Binder design against a GTPase HflX N-terminal domain-containing protein

The site on this Actinomycetes protein, a GTPase HflX N-terminal domain-containing protein, asks a binder to cover a small, mostly helical hydrophobic patch while satisfying charges of both signs around it.

Target sequence: MANVIHGANVVVAGLFSARRKDHVEAMDELEAEVTRLGGLVTARFVQRRGVSGKGRVRGGAENMDRPYSSRTLMSTGKIREIADACVRTDATAVVFHNDLTDRQRRALSEIFGSAVLSIRELKEERRANG

Starting design, a 68-residue minibinder: NRVYTEEEAREIIGFYERLRIHARRRGPEELRRQIRFIIRELKREFGDNMLEIVKEYIRELEEELASI

In silico complex, binder last:
């Protein structure tokens, strides 16, 4: 299978709980993996999920770990920002820190017009090619 | 099933127009795929409350799709 990252312009993205402080390191790792595979990272997007609404309730922390959308992972607005970056930088791949469901991968691929992968899939492809 | 203002609809159309222009540079197969996707998404987003400017944009997309 061809390495879709090699020689490609790549956008990277991740959704993180607002309680986690390691998102910078996680995104640095993702960019390093893309670079190791011969891709060029052209844009980076982070969305953080905080407690929505005004009250603090028992379920608030659990909501921080959920996606904004079961269809696209991130909010519609953030997804459009990423899509615009793909157009602006002529990216042919978008790589996510998060694991993606089949539904999410399909929707995101259609929106971005590109290959859509997770960091887990990047690592699996590198091992298979190595 | 959101109700959109005309300004919001123009912003949404603007976003999809940028996608269509980009897809055209990638070739006719990608352009067809993108146009079909855009039409489906506009119908899903606007539903029964589709503004006239969105209907007109869809007609333009359908005309291009037929010509490819």
């Amino acid at each position: 299978m061809a390495n879709v990252i090699h020689g490609a312009n790549v956008v990277v993205a991740g959704l993180f709980s607002a309680r986690r402080k390691d998102h910078v390191e996680a995104m640095d790792e993702l960019e390093a993996e893309v670079t190791r595979l011969g891709g060029l990272v052209t844009a980076r997007f982070v969305q953080r999920r905080g407690v929505s609404g005004k009250g603090r309730v028992r379920g608030g922390a659990e909501n921080m770990d959920r996606p904004y959308s079961s269809r696209t992972l991130m909010s519609t607005g953030k997804i459009r920002e990423i899509a615009d970056a793909c157009v602006r930088t002529d990216a042919t791949a978008v790589v996510f820190h998060n694991d993606l469901t089949d539904r999410q991968r399909r929707a995101l691929s259609e929106i971005f017009g590109s290959a859509v992968l997770s960091i887990r899939e990047l690592k699996e492809e590198r091992r298979a090619n190595g | 099933n959101r109700v959109y203002t005309e300004e919001e609809a123009r912003e949404i159309i603007g976003f999809y127009e940028r996608l269509r222009i980009h897809a055209r540079r990638r070739g006719p197969e990608e352009l067809r795929r993108q146009i079909r996707f855009i039409i489906r998404e506009l119908k899903r987003e606007f539903g029964d409350n589709m503004l006239e400017i969105v209907k007109e944009y869809i007609r333009e997309l359908e005309e291009e799709l037929a010509s490819i």

From the binder's first helix, F15 rests against target R80, A83 and D84, R18 pairs with D84, H22 covers V87, and R26 hydrogen-bonds to the G113 backbone. From its second helix, F37 lies against target E110 and I111, while R40, E41 and E45 form salt bridges to target E110, R71 and R80, respectively. Binder R44 sits near the like charge of target R71.

All structures and effects on binding here are computed predictions, not measurements. Each mutant is made from and compared with the template, the best design so far, and substitutions always refer to the binder.

1. I21E+Q34K makes the modelled interaction much stronger. On the second helix, Q34 only grazes target E110, whereas K34 hydrogen-bonds to its backbone. Position 21 has no lasting target contact before or after. The longer, positive lysine plausibly suits an exposed carbonyl near the end of a target helix, although its effect is not isolated. Both substitutions enter the template.

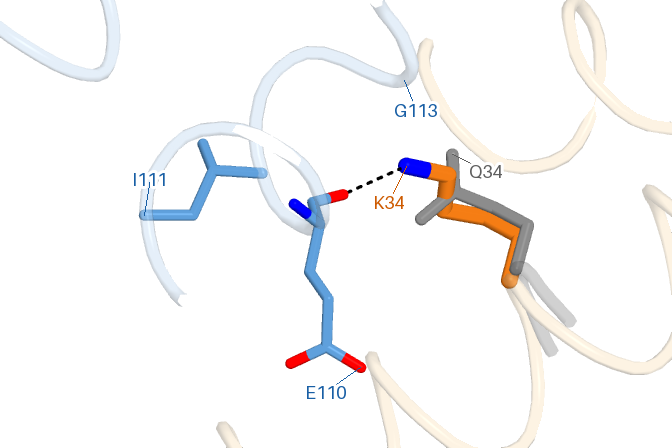
Q34K beside target E110, I111 and G113, with the old side chain gray, the new one orange and target residues blue. Each close-up shows one of several predicted models, with close polar atoms joined by dashes; only those that persist from model to model count as bonds in the text.

2. K34L+E45Y is computed to be strongly unfavorable. Leucine cannot donate the side-chain hydrogen bond to the target E110 backbone, and tyrosine lacks the charge that pairs with target R80. The mutant cannot be placed reliably on the target, so this explanation is inferred from the template's contacts.

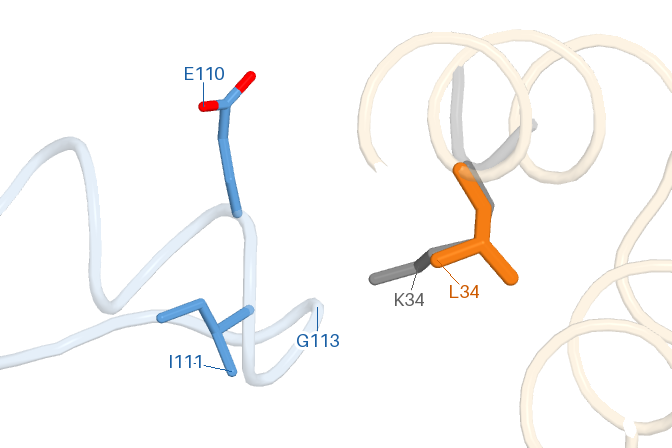
K34L laid onto the template's pose, with target E110, I111 and G113.

3. With R26K+E41L, the modelled interaction gets much weaker. In this template binder R26 only brushes target D90, while E41 forms a salt bridge with target R71. The new contacts are uncertain, but since lysine preserves the charge at 26, losing the carboxylate at 41 seems the likelier cause.

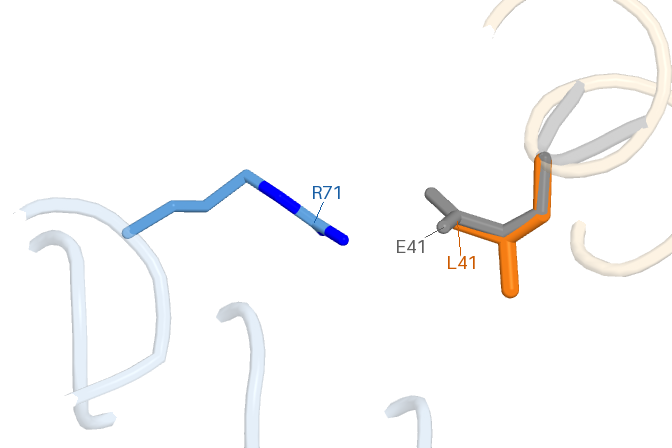
E41L overlaid on the template's pose, next to target R71.

4. E41K+R44K sharply weakens predicted binding, and no dependable arrangement emerges. Position 44 stays positive, and position 41 turns from a partner for target R71 into another like charge. Repulsion along this stretch of the second helix is a reasonable inference.

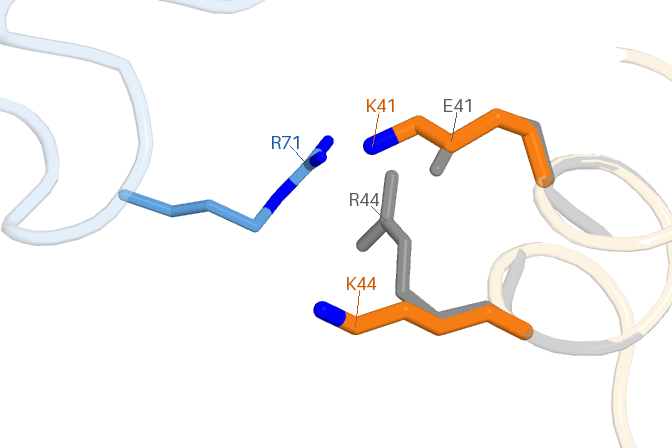
E41K+R44K in the template's pose, with target R71.

5. For E41L+E45R, the computed effect is highly unfavorable. The binder gives up the glutamates that pair with target R71 and R80, and its position becomes uncertain. A hydrocarbon side chain and an added positive charge probably make poor partners for this basic edge.

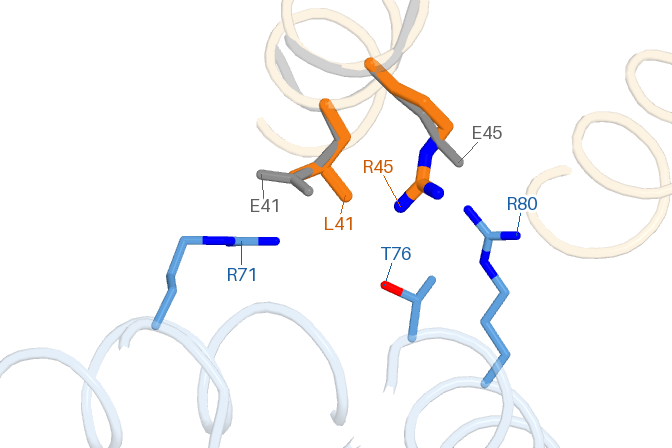
E41L+E45R superimposed on the template's pose, with target R71, T76 and R80.

6. R18K+R26P leaves the modelled interaction far weaker, with no clear docking geometry. Lysine keeps the charge facing target D84 but lacks arginine's reach and forked hydrogen bonding. Proline replaces a glancing contact with target D90 and may distort the first helix. Either could be responsible.

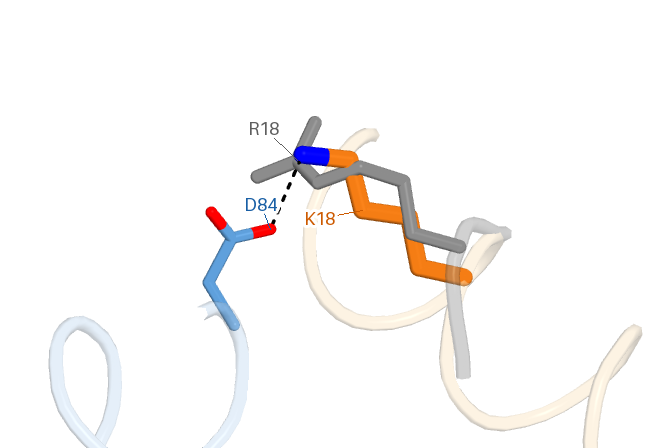
R18K and target D84.

7. I12Q+H22I brings a large loss in predicted binding. In the template, I12 lightly meets target R80 and H22 lies against target V87; the mutant's contacts are unresolved. Isoleucine might seem a natural neighbor for valine, but its branched shape may not replace a flat ring, and a polar residue at 12 could also contribute.

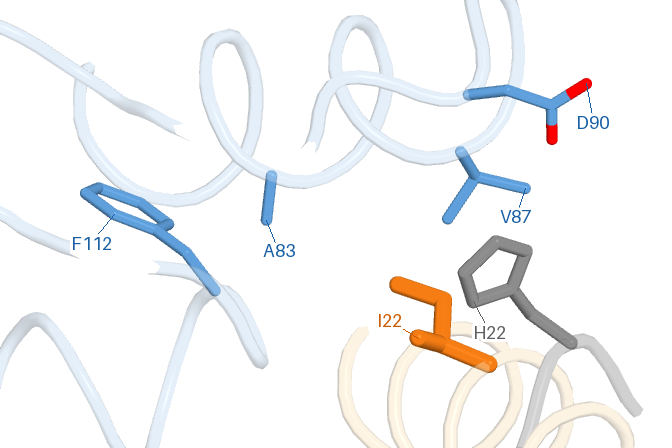
H22I among target A83, V87, D90 and F112.

8. F15Y+E62R is computed to be very unfavorable, and the binder has no well-defined placement. F15 fits against target R80, A83 and D84, where an added hydroxyl may be hard to accommodate. Binder E62, on the third helix, makes no consistent target contact, but an indirect effect of reversing its charge remains possible.

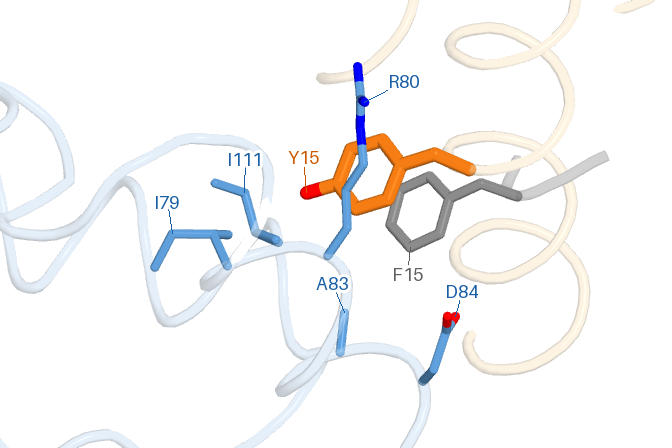
F15Y with target I79, R80, A83, D84 and I111.

9. F15Q+F37L leaves the modelled interaction about as strong as before. The binder, however, sits differently. Q15 leaves target R80, A83 and D84 for target T35 and R36, hydrogen-bonding to the latter's backbone, and L37 meets target D28 and E31 instead of E110 and I111. The tie therefore does not show that the original site tolerates losing the rings. The template is unchanged.

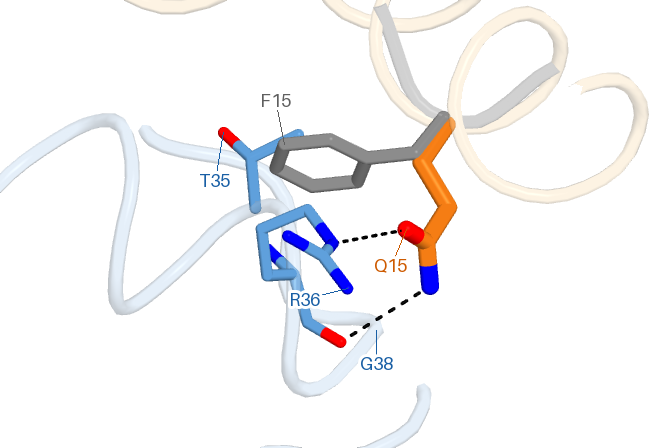
F15Q with target T35, R36 and G38, the old binder laid onto the new pose.

10. R18Q+K34N greatly weakens the modelled interaction. Neutral glutamine cannot keep the salt bridge to target D84, and asparagine is probably too short to reach the target E110 backbone. With no trustworthy structure for the mutant, the inference is that polarity alone does not replace charge and length.

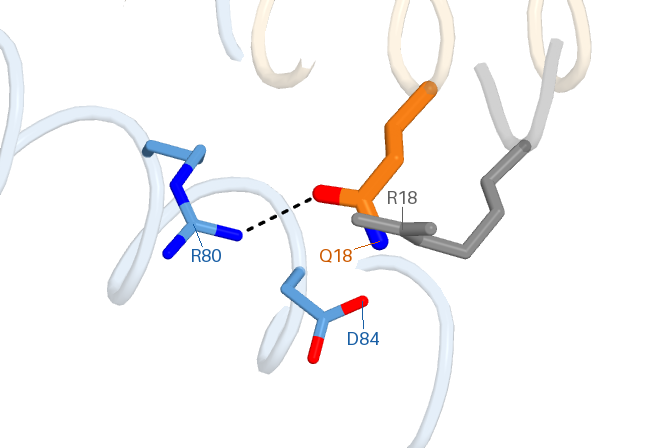
R18Q near target R80 and D84.

11. With F37L+E41Q, predicted binding falls steeply and no settled placement remains. Leucine offers less surface than the ring that covers target E110 and I111, and glutamine removes the charge paired with target R71. F37L also occurs in mutant 9, but that binder sits elsewhere, so E41Q cannot take all the blame.

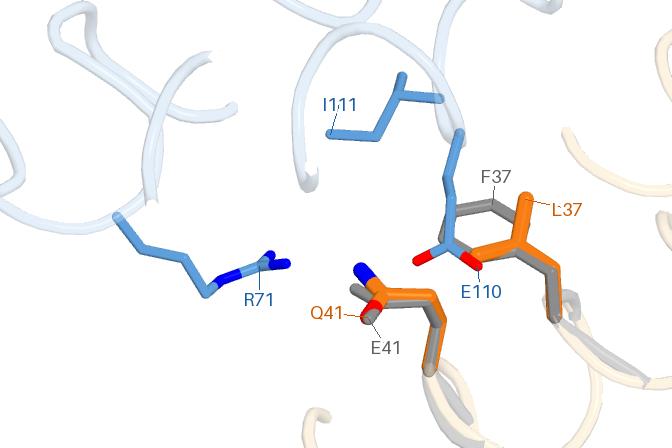
F37L+E41Q laid onto the template's pose, with target R71, E110 and I111.

12. F15V+L19F is computed to be markedly unfavorable. Valine shrinks the side chain lying against target R80, A83 and D84, while phenylalanine enlarges one that only skims target A83, V87 and I111. The resulting geometry is uncertain, but moving the ring one helical turn apparently does not compensate.

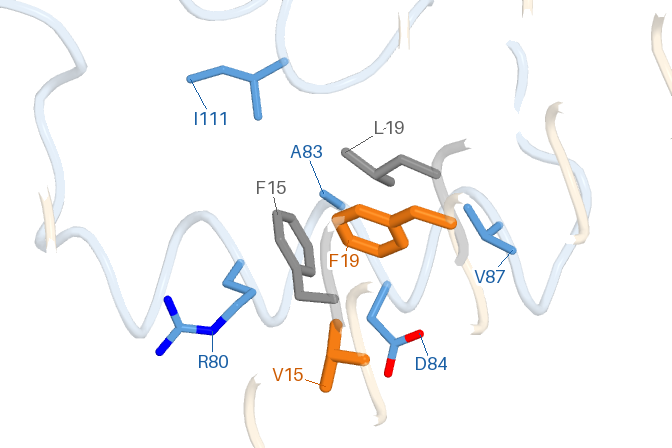
F15V+L19F with target R80, A83, D84, V87 and I111.

13. I12Y+E45W makes the modelled interaction weaker. Y12 settles against target T76 in place of a faint contact with R80, and binder R44 now leans on target R71. W45, however, loses the salt bridge to target R80 and finds no lasting partner. The added packing seems insufficient to repay the lost charge pair.

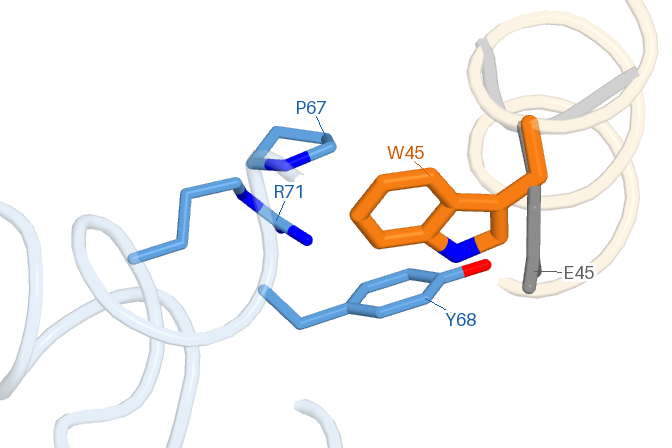
E45W with target P67, Y68 and R71, the old binder laid onto the new pose.

14. R18E+F37D has a strongly unfavorable computed effect, leaving the binder's location in doubt. One acid replaces the partner of target D84, and another replaces the ring against target E110 and I111. In the template's arrangement both would face negative charges, suggesting repulsion as well as lost hydrophobic cover.

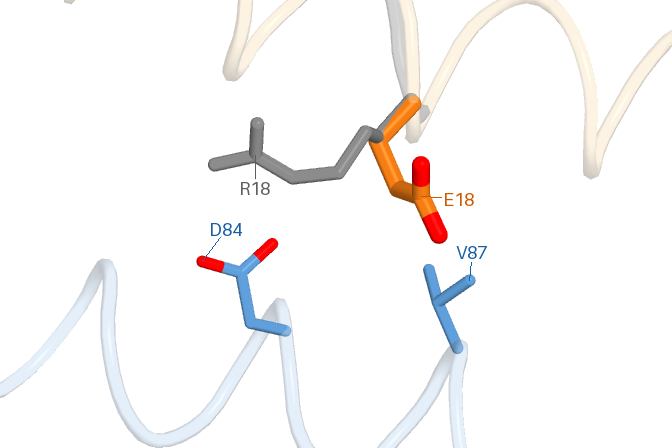
R18E in the template's pose, with target D84 and V87.

15. Under R18H+E45Y, the modelled interaction gets far weaker. Histidine is shorter than arginine and mostly neutral, and tyrosine is uncharged, so the salt bridges to target D84 and R80 are presumably lost. No replacement contacts can be assigned reliably.

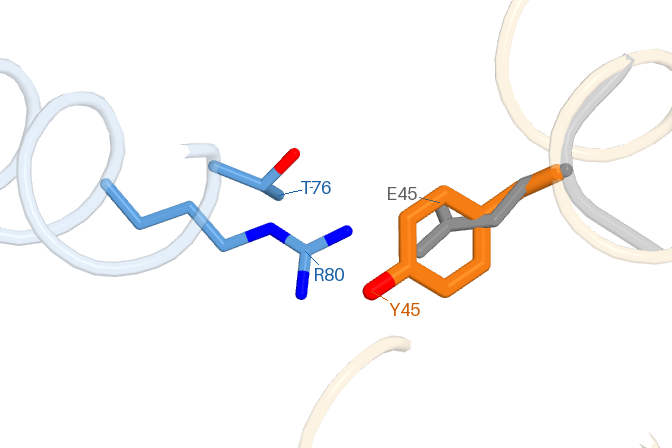
E45Y overlaid on the template's pose, with target T76 and R80.

16. F15Q+R18W is predicted to bind much more weakly. These first-helix neighbors both meet target D84 in the template, F15 by packing and R18 by charge, and an amide and a bulky indole probably reproduce neither role. Unlike mutant 9, which shares F15Q, this one finds no convincing alternative placement.

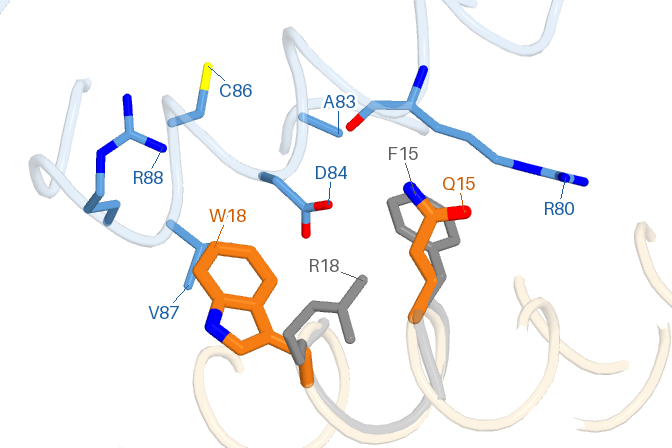
F15Q+R18W laid onto the template's pose, with target R80, A83, D84 and V87 among the residues drawn.

17. R2K+R36E makes the modelled interaction stronger. Neither binder position, 2 in a loop or 36 on the second helix, holds a target contact before or after, so direct contacts do not explain the gain. A change in overall charge or helix stability is possible. Both substitutions join the template.

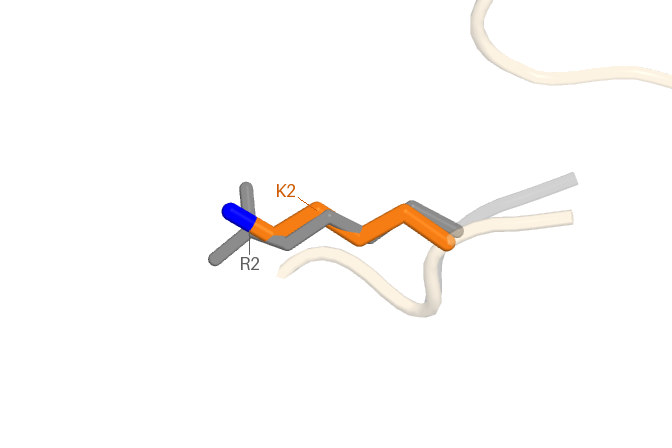
R2K, with no target residue close enough to be drawn.

18. F15R+K34F is computed to be heavily unfavorable, and the complex is poorly defined. Arginine at 15 would bring a positive charge against target R80, while phenylalanine at 34 cannot make lysine's hydrogen bond to the target E110 backbone. Each is a plausible mismatch.

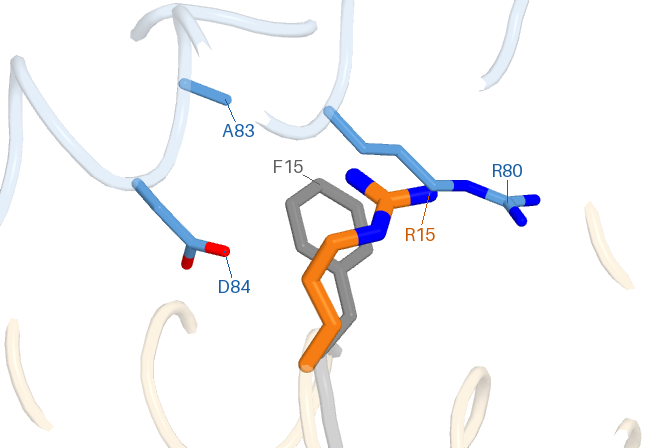
F15R in the template's pose, with target R80, A83 and D84.

19. With H22R+E45S, the modelled interaction becomes much weaker. In the current template H22 both covers target V87 and hydrogen-bonds to target D90, a fit the longer arginine may not match. Serine lacks the charge and reach to pair with target R80. The mutant's own contacts remain uncertain.

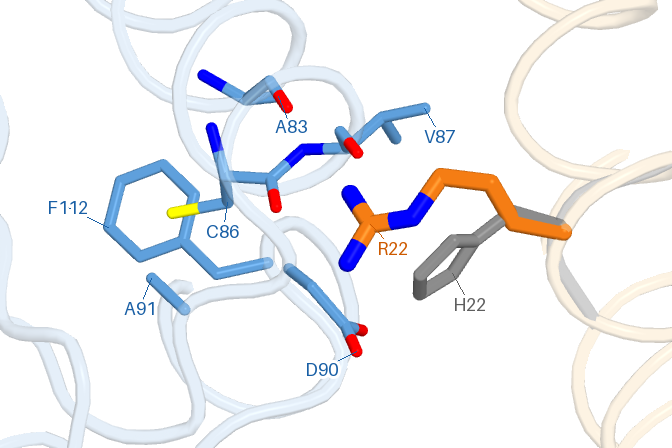
H22R superimposed on the template's pose, with target V87, D90 and their neighbors.

The best design is mutant 17, which carries R2K+I21E+Q34K+R36E relative to the start. Its interface is confidently predicted, and its modelled interaction is much stronger than the starting design's.

Final sequence: NKVYTEEEAREIIGFYERLREHARRRGPEELRRKIEFIIRELKREFGDNMLEIVKEYIRELEEELASI

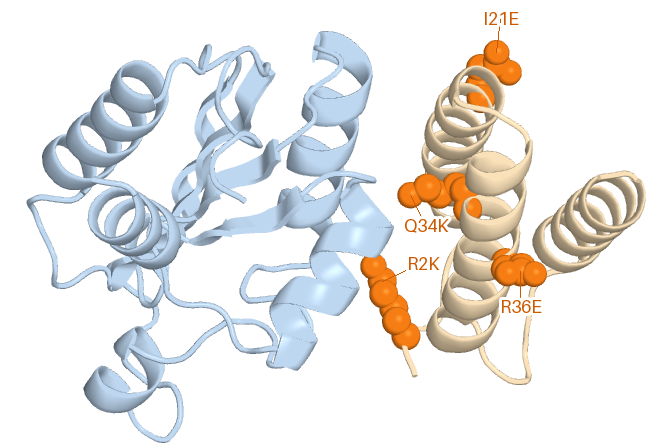
The final complex, with the target pale blue, the binder pale orange and side chains that differ from the start as orange spheres.

The predictions favor a binder that covers this site with rings: F15 against target R80, A83 and D84, F37 against target E110 and I111, and H22 over target V87 with a hydrogen bond to D90. Binder I12 adds packing against target R80. Around these, they favor long side chains of complementary charge. Binder E41 and E45 meet target R71 and R80, while binder R18, R26 and R40 meet target D84, D90 and E110. Binder K34 and R26 also hydrogen-bond to the target backbone at E110 and G113, respectively.

Because substitutions come in pairs, each single-position preference is an inference. Still, the predictions argue against neutralizing or reversing the charges at 18, 41 and 45, replacing the rings at 15, 22 and 37, or putting a short or nonpolar side chain at 34. They favor keeping those rings and salt bridges intact, offering a long donor to the target's exposed backbone, and making other changes at positions outside the interface.